Nanobody variants against an ArsR family regulator

The target is an ArsR family transcriptional regulator from Bacillota.

Target sequence: MKDIWGALADPTRREILTMLQSRDMTAGEITDCFEISGATVSHHLKILREAGLVTAVKEKQTITYSLNTTVLQDFMKNISSFLGRKESGNEE

Starting nanobody, numbered sequentially along the chain: QLQLVESGGGLVQAGGSMRLSCAASGSISGYWMGWHRQAPGKQRELVAAIKMRVTFYDDSVKGRFTISRDNTKNTVYLQMNSLKVEDTAVYYCARSVYLSSPPDYWGQGTQVTVSS

Computed backbone of the complex, before any changes:
Amino acid sequence: MKDIWGALADPTRREILTMLQSRDMTAGEITDCFEISGATVSHHLKILREAGLVTAVKEKQTITYSLNTTVLQDFMKNISSFLGRKESGNEE
Amino acid sequence: QLQLVESGGGLVQAGGSMRLSCAASGSISGYWMGWHRQAPGKQRELVAAIKMRVTFYDDSVKGRFTISRDNTKNTVYLQMNSLKVEDTAVYYCARSVYLSSPPDYWGQGTQVTVSS
């Protein structure tokens, strides 16, 4: 598993993903849901983007984030398959 | 133990307005507060939700319904304007950790009936 497990470990990042499941959002809108700094939210979004869980589209001066449903669906399939595979996932 | 108590439902003519209230007995800070509705023969569906200053609406109610909260009264409101017969349902207040997750607390519900 790449960084998806690490990206999902944080409760703020999990909440960001559930909000994006409902609609696309700007970084400002995401920040408005939390009592943390915009810089901290930007760090969370970077982690999510590097894990492939969100995509960013820049239009004019606004960056809009979207859930990457393909990556998330593939990850959920892997979780569902764990009982049919080697325990704890990878051999390493 | 959190309790959610809805009020404000009733009978209204199509095109009319109504405001629902949801009083909470405990902390709703840091949670999604939502209004769900269940029409006869249908599953319960999320209509609107709020956390802090961010709101979400089902497409069927956008522009007609407004969710809000009053932190001093620990109360969540649903202002329903331009009501249609298809808005007829039992409306439930609910609390959720995540926007899309099943609520961990529900109110008892309040009936809204829109007559033609």

All structures and changes in binding here are predictions, not measurements.

The first mutant changes the binder's Trp32 to Val in CDR1, where the tryptophan hydrogen-bonds to target Glu15 and rests against Met19 and Cys33. Predicted affinity improves over the starting design, and Val32 is kept. Valine only grazes Glu15, while binder Met52 gains contact with target Asp32 and binder Phe56 loses target Arg23. The bulky ring may have kept the neighboring loops from settling.

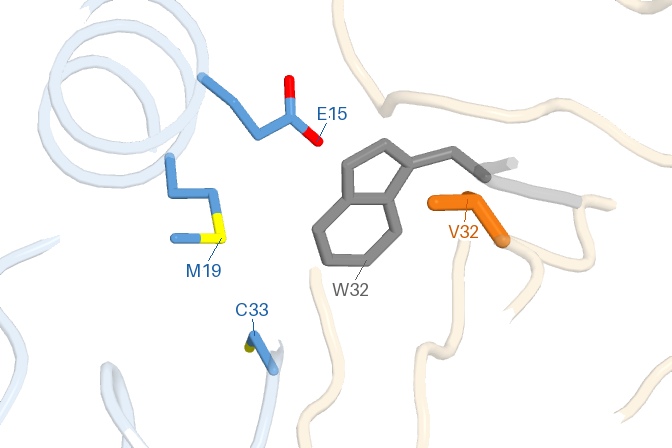
Trp32 to Val, with the old side chain gray, the new one orange, and target Glu15, Met19 and Cys33 blue. Only one of the repeated predictions is pictured each time, with dashes for its possible hydrogen bonds; the text follows the consensus of the predictions, so the two can differ.

In CDR2, Lys51 to Phe replaces a side chain that lies against target Cys33. Computed affinity falls sharply relative to the best design so far, so lysine stays. The mutant has no reliable placement on the target. Lys51 forms a salt bridge with target Glu15 in the starting design, which suggests that a flexible, positive side chain suits this spot better than a rigid, neutral ring.

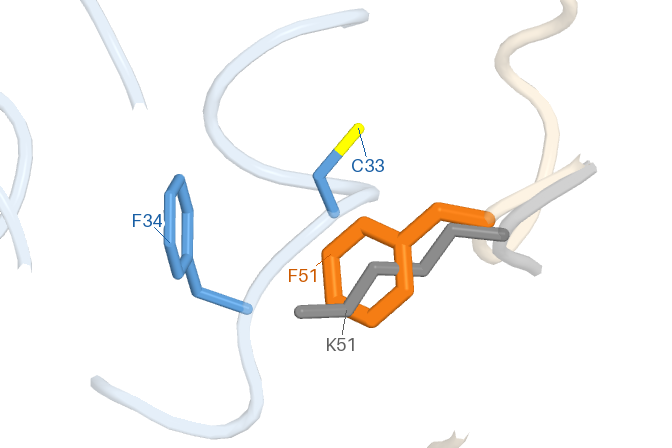
Lys51 to Phe, overlaid on the earlier pose beside target Cys33 and Phe34.

Leu99 to Ser alters a CDR3 residue that contacts target Thr18 and Met19 and makes a backbone hydrogen bond to Glu15. The mutation seems to hurt predicted binding badly and is dropped. No dependable bound structure emerges, but a small polar serine would probably leave the greasy Met19 side chain poorly covered.

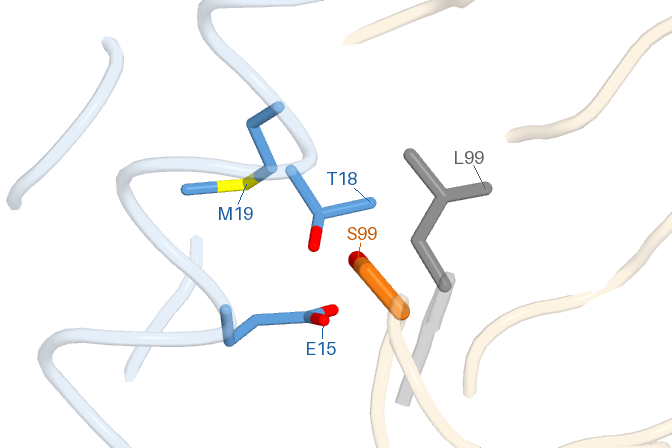
Leu99 to Ser, overlaid on the earlier pose with target Glu15, Thr18 and Met19.

The next mutant combines Val54 to Ser, Phe56 to Trp and Tyr57 to Gln in CDR2. Val54 touches target Cys33, Phe56 lies across Met19, Ser22 and Met25, and Tyr57 brushes Ser22. This binder is predicted to underperform the best design so far by a wide margin and is set aside. Its position on the target is uncertain. Lost hydrophobic contact at 54 or crowding at 56 could contribute, but the effects cannot be separated.

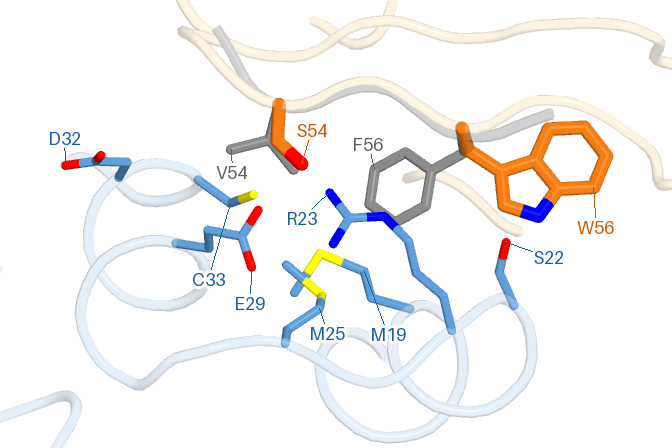
Val54 to Ser and Phe56 to Trp, overlaid on the earlier pose near target Met19, Ser22, Met25 and Cys33.

Tyr98 to Leu removes a CDR3 ring that leans on target Glu15. Predicted affinity shows no real departure from the best design so far, and tyrosine is retained. Leucine makes the same contact, so the ring and its hydroxyl appear dispensable.

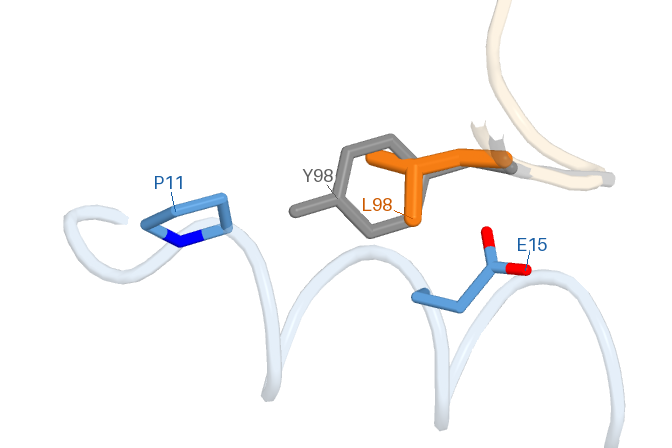
Tyr98 to Leu beside target Pro11 and Glu15.

Phe56 to Val, Tyr57 to Phe and Tyr98 to Ile come together. On the target, Phe56 covers Met19, Ser22 and Met25, Tyr57 just reaches Ser22, and Tyr98 meets Glu15. Modelled affinity falls steeply, and none of the mutations is kept. The binder cannot be placed with confidence. Shrinking residue 56 is a plausible cause, although this mutant does not isolate it.

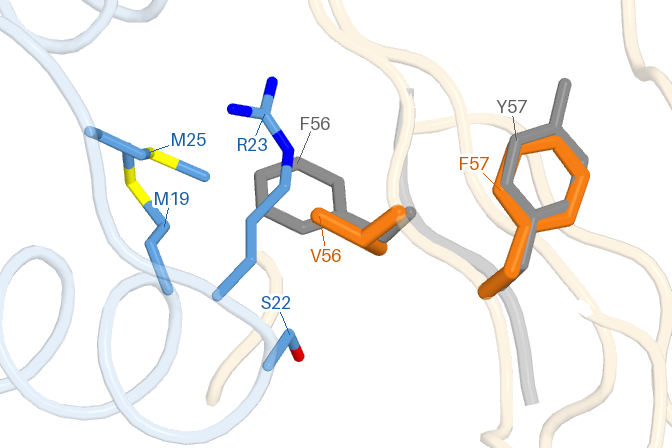
Phe56 to Val and Tyr57 to Phe near target Met19, Ser22, Arg23 and Met25.

Phe56 to Val alone takes the same ring away from target Met19, Ser22 and Met25. It seems to hurt predicted binding, and Phe56 stays. There is again no trustworthy pose. Methionines pack well against aromatic rings, and valine is probably too short to span these two.

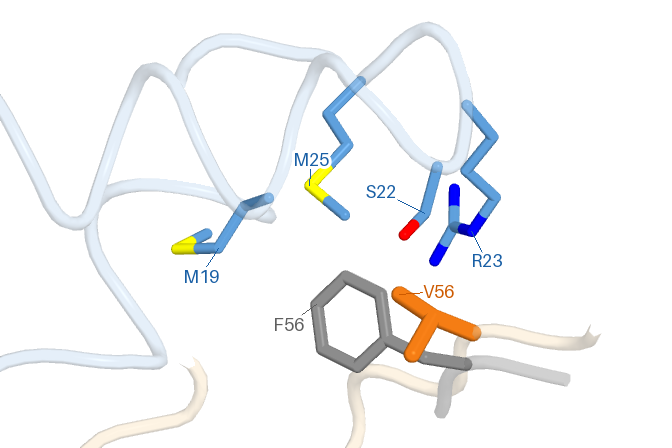
Phe56 to Val with target Met19, Ser22, Arg23 and Met25.

In CDR3, Leu99 to Val is paired with Ser100 to Gly. Both old residues touch target Thr18 and make backbone hydrogen bonds to Glu15; the leucine also contacts Met19, and the serine's side chain bonds to Glu15. The mutant is predicted to outbind the best design so far, and both mutations carry forward. Val99 keeps its backbone bond and sits against Glu15 and Met19, while Gly100 only skims Thr18. Binder Lys51 gains contact with target Glu15, and binder Val54 with target Asp32. Glycine may let the loop adopt a more comfortable shape.

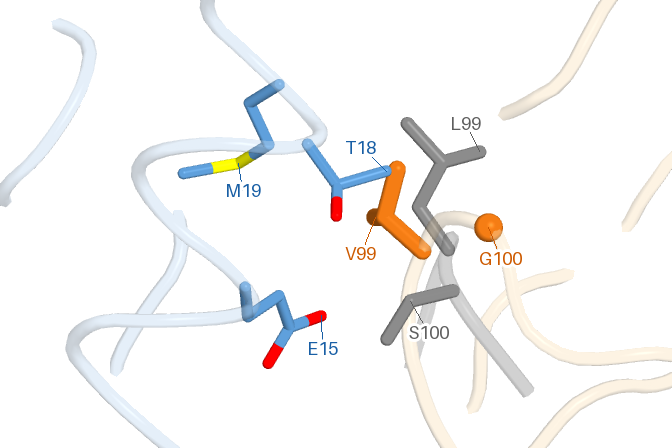
Leu99 to Val and Ser100 to Gly with target Glu15, Thr18 and Met19.

Another mutant joins Val32 to Met, Tyr98 to Leu and Gly100 to Ser. Tyr98 rests on target Glu15, while Val32 and Gly100 lightly touch target Glu15 and Thr18, respectively. The prediction is a large decline from the best design so far, and the set is discarded. No clear binding mode is found. Added bulk at 32 or 100 is a likelier cause than Leu98, which was neutral alone.

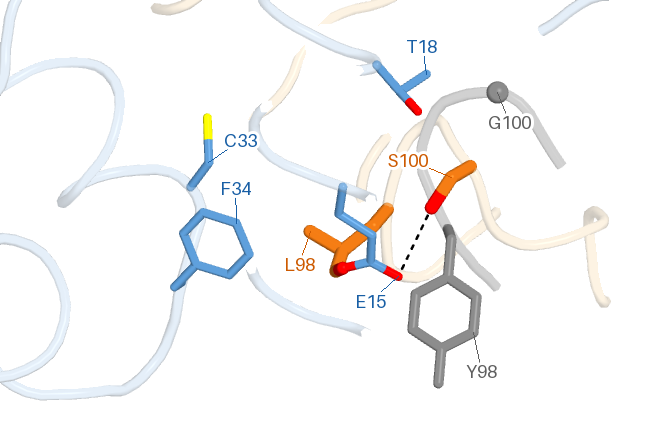
Tyr98 to Leu and Gly100 to Ser with target Glu15, Thr18, Cys33 and Phe34.

Val99 to Ser changes a binder residue that contacts target Glu15 and Met19, with a backbone hydrogen bond to the former. Expected affinity falls far below that of the best design so far, so valine remains. The pose is unresolved, as it was when serine replaced leucine. Serine could in principle make the same backbone bond, which points to lost nonpolar packing as the cost.

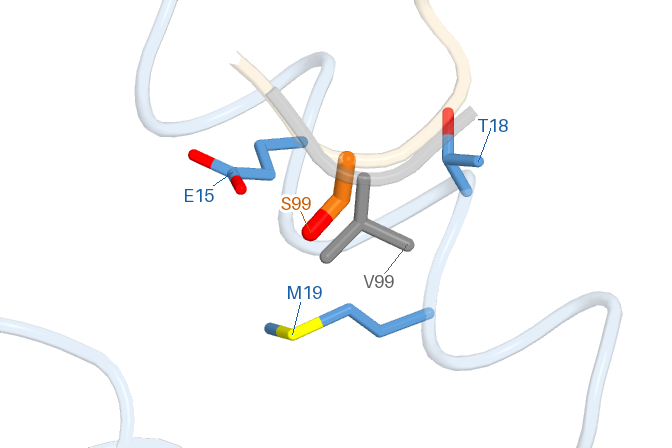
Val99 to Ser, overlaid on the earlier pose with target Glu15, Thr18 and Met19.

Met52 to Asn, Val54 to Leu and Val99 to Phe span CDR2 and CDR3. Met52 touches target Cys33 and Glu35, Val54 touches Asp32 and Cys33, and Val99 touches Glu15 and Met19. Together they seem to hurt computed binding severely, and all are dropped. Without a credible complex, contacts cannot explain the loss or assign it to one mutation.

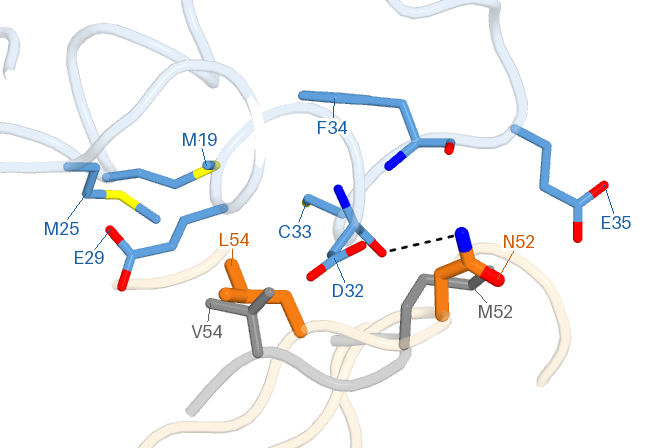
Val54 to Leu and Met52 to Asn near target Glu29, Asp32, Cys33 and Glu35.

Gly100 to Ser by itself restores a side chain where the binder hardly reaches target Thr18. This mutant is predicted to fall well short of the best design so far, and glycine stays. Although it yields no reliable pose, the large drop isolates a preference for glycine, perhaps because the loop needs a backbone turn that serine makes less easily.

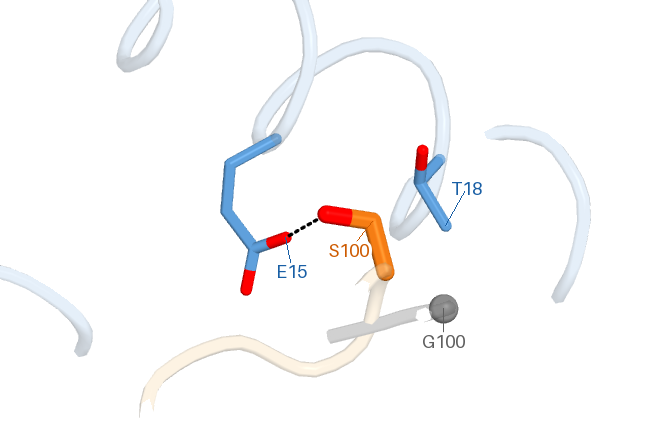
Gly100 to Ser beside target Glu15 and Thr18.

Tyr98 to Leu is now made alongside Val99 and Gly100, with the tyrosine still against target Glu15. Predicted affinity is essentially unchanged, and the mutation is not adopted. Leucine preserves the contact, and binder Val54 picks up target Glu29 with no evident benefit. Position 98 again looks tolerant.

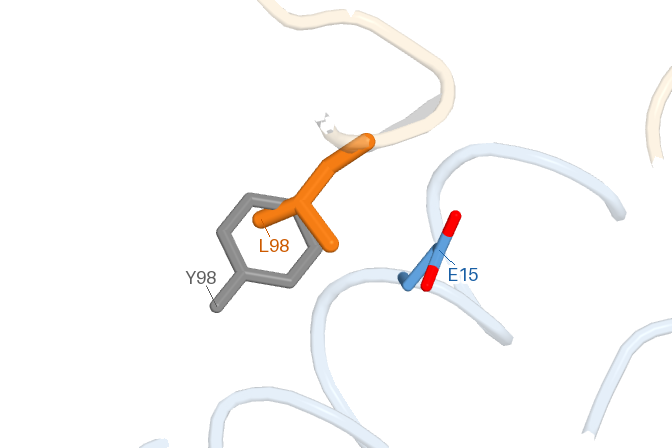
Tyr98 to Leu beside target Glu15.

The next combination is Phe56 to Leu, Tyr98 to Arg and Val99 to Tyr. Beforehand, Phe56 covers target Met19, Ser22 and Met25, Tyr98 meets Glu15, and Val99 meets Glu15 and Met19. Modelled affinity rises relative to the best design so far, and all three carry forward. Leu56 retains only Ser22, while Arg98 lies along target Pro11 and Glu15. Tyr99 keeps the backbone bond and spreads over target Glu15, Thr18, Met19 and Cys33, and binder Val54 also reaches Met19. Broader packing at 99 or positive charge near Glu15 may outweigh the contact lost at 56, though no mutation can be credited alone.

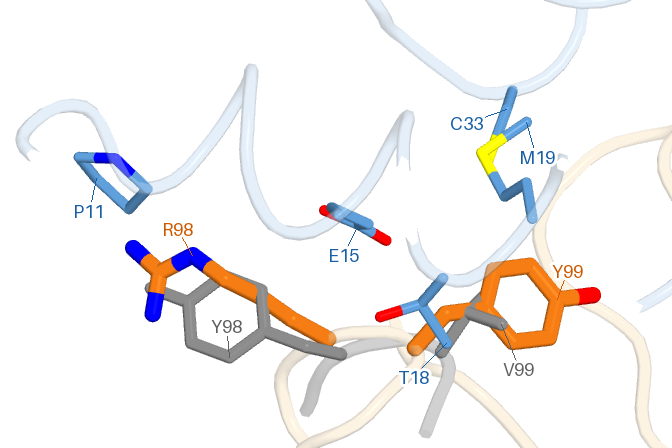
Val99 to Tyr and Tyr98 to Arg with target Pro11, Glu15, Thr18, Met19 and Cys33.

Lys51 to His, Thr55 to Asn and Arg98 to Ser follow. Lys51 forms a salt bridge with target Glu15 and touches Cys33, Thr55 has a backbone hydrogen bond to target Arg23, and Arg98 contacts Pro11 and Glu15. The set seems to weaken predicted binding greatly and is not kept. The bound arrangement is uncertain, but removing positive charge around Glu15 is a reasonable explanation.

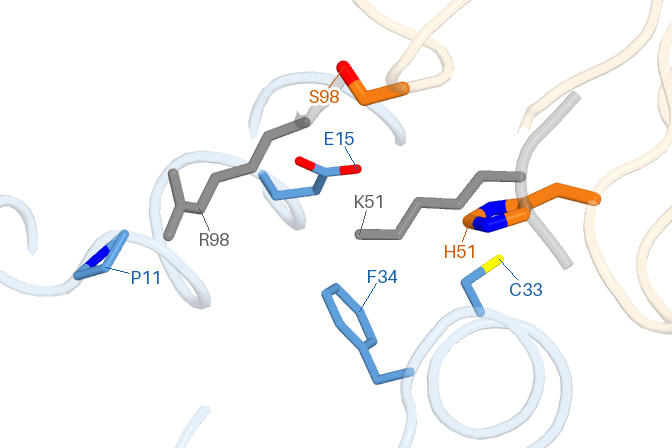
Lys51 to His and Arg98 to Ser with target Pro11, Glu15, Cys33 and Phe34.

Gly100 to Ser is made next to Arg98 and Tyr99, where the glycine still just brushes target Thr18. The mutant is expected to underperform the best design so far, so Gly100 remains. Serine makes only glancing contact with target Arg14, Glu15 and Thr18, and binder Val54 loses target Met19. It may restrict the loop without supplying a hydrogen bond in return.

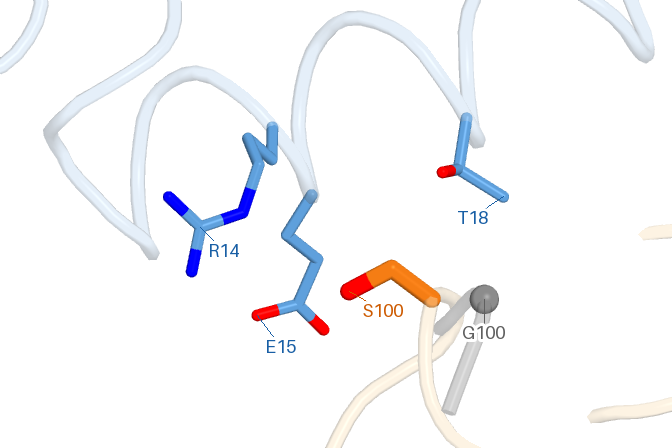
Gly100 to Ser with target Arg14, Glu15 and Thr18.

Leu56 to Phe returns a ring to CDR2, where the leucine touches only target Ser22. Predicted affinity improves over the best design so far, and Phe56 is kept. The ring lies on target Met19 and Met25. Binder Met52 gains target Asp32, Val54 trades Met19 for Glu29, and Tyr99 leaves Cys33 and hydrogen-bonds to Ser22. Binder Lys51 stops packing against Glu15 but keeps the salt bridge. Phenylalanine probably covers the methionines better than either leucine or valine.

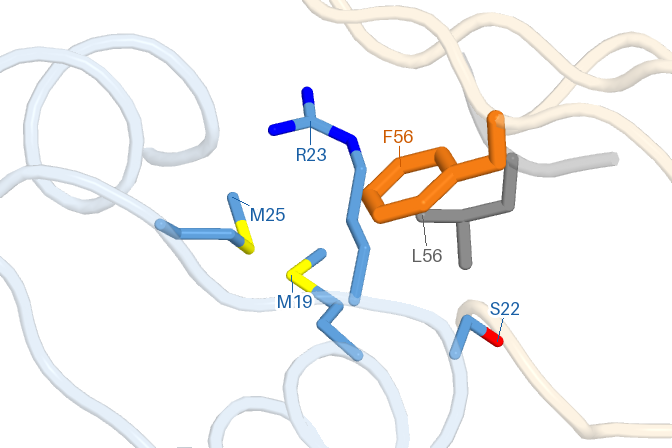
Leu56 to Phe with target Met19, Ser22, Arg23 and Met25.

This mutant is the best design overall, differing from the start by Trp32 to Val, Tyr98 to Arg, Leu99 to Tyr and Ser100 to Gly. It is predicted to bind far better than the start, with moderate confidence in the modelled interface.

Final sequence: QLQLVESGGGLVQAGGSMRLSCAASGSISGYVMGWHRQAPGKQRELVAAIKMRVTFYDDSVKGRFTISRDNTKNTVYLQMNSLKVEDTAVYYCARSVRYGSPPDYWGQGTQVTVSS

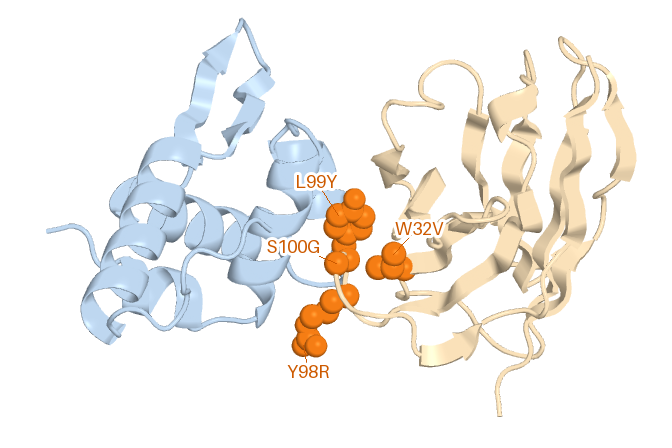
The final complex, with the target pale blue, the binder pale orange and side chains that differ from the start as orange spheres.

The predictions favor a binder that uses CDR2 and CDR3 to cover target Met19, Met25 and Cys33 while pairing positive charges with the nearby acids. In CDR2, that means phenylalanine at 56 over the methionines and lysine at 51 for target Glu15. The final model also has binder Arg53 in a salt bridge with target Asp32, nonpolar Met52 and Val54 against target Cys33, and a backbone bond from Thr55 to target Arg23, though none of these positions is tested alone.

In CDR3, the predictions favor substantial nonpolar surface at 99, where tyrosine also offers a hydrogen bond to target Ser22, followed by glycine at 100. Position 98 accepts tyrosine or leucine about equally and holds arginine in the best design. In CDR1, valine is preferred to tryptophan at 32, even though it touches less of the target. The clearest choices to avoid are serine at 99 or 100, phenylalanine at 51, and a smaller aliphatic side chain at 56.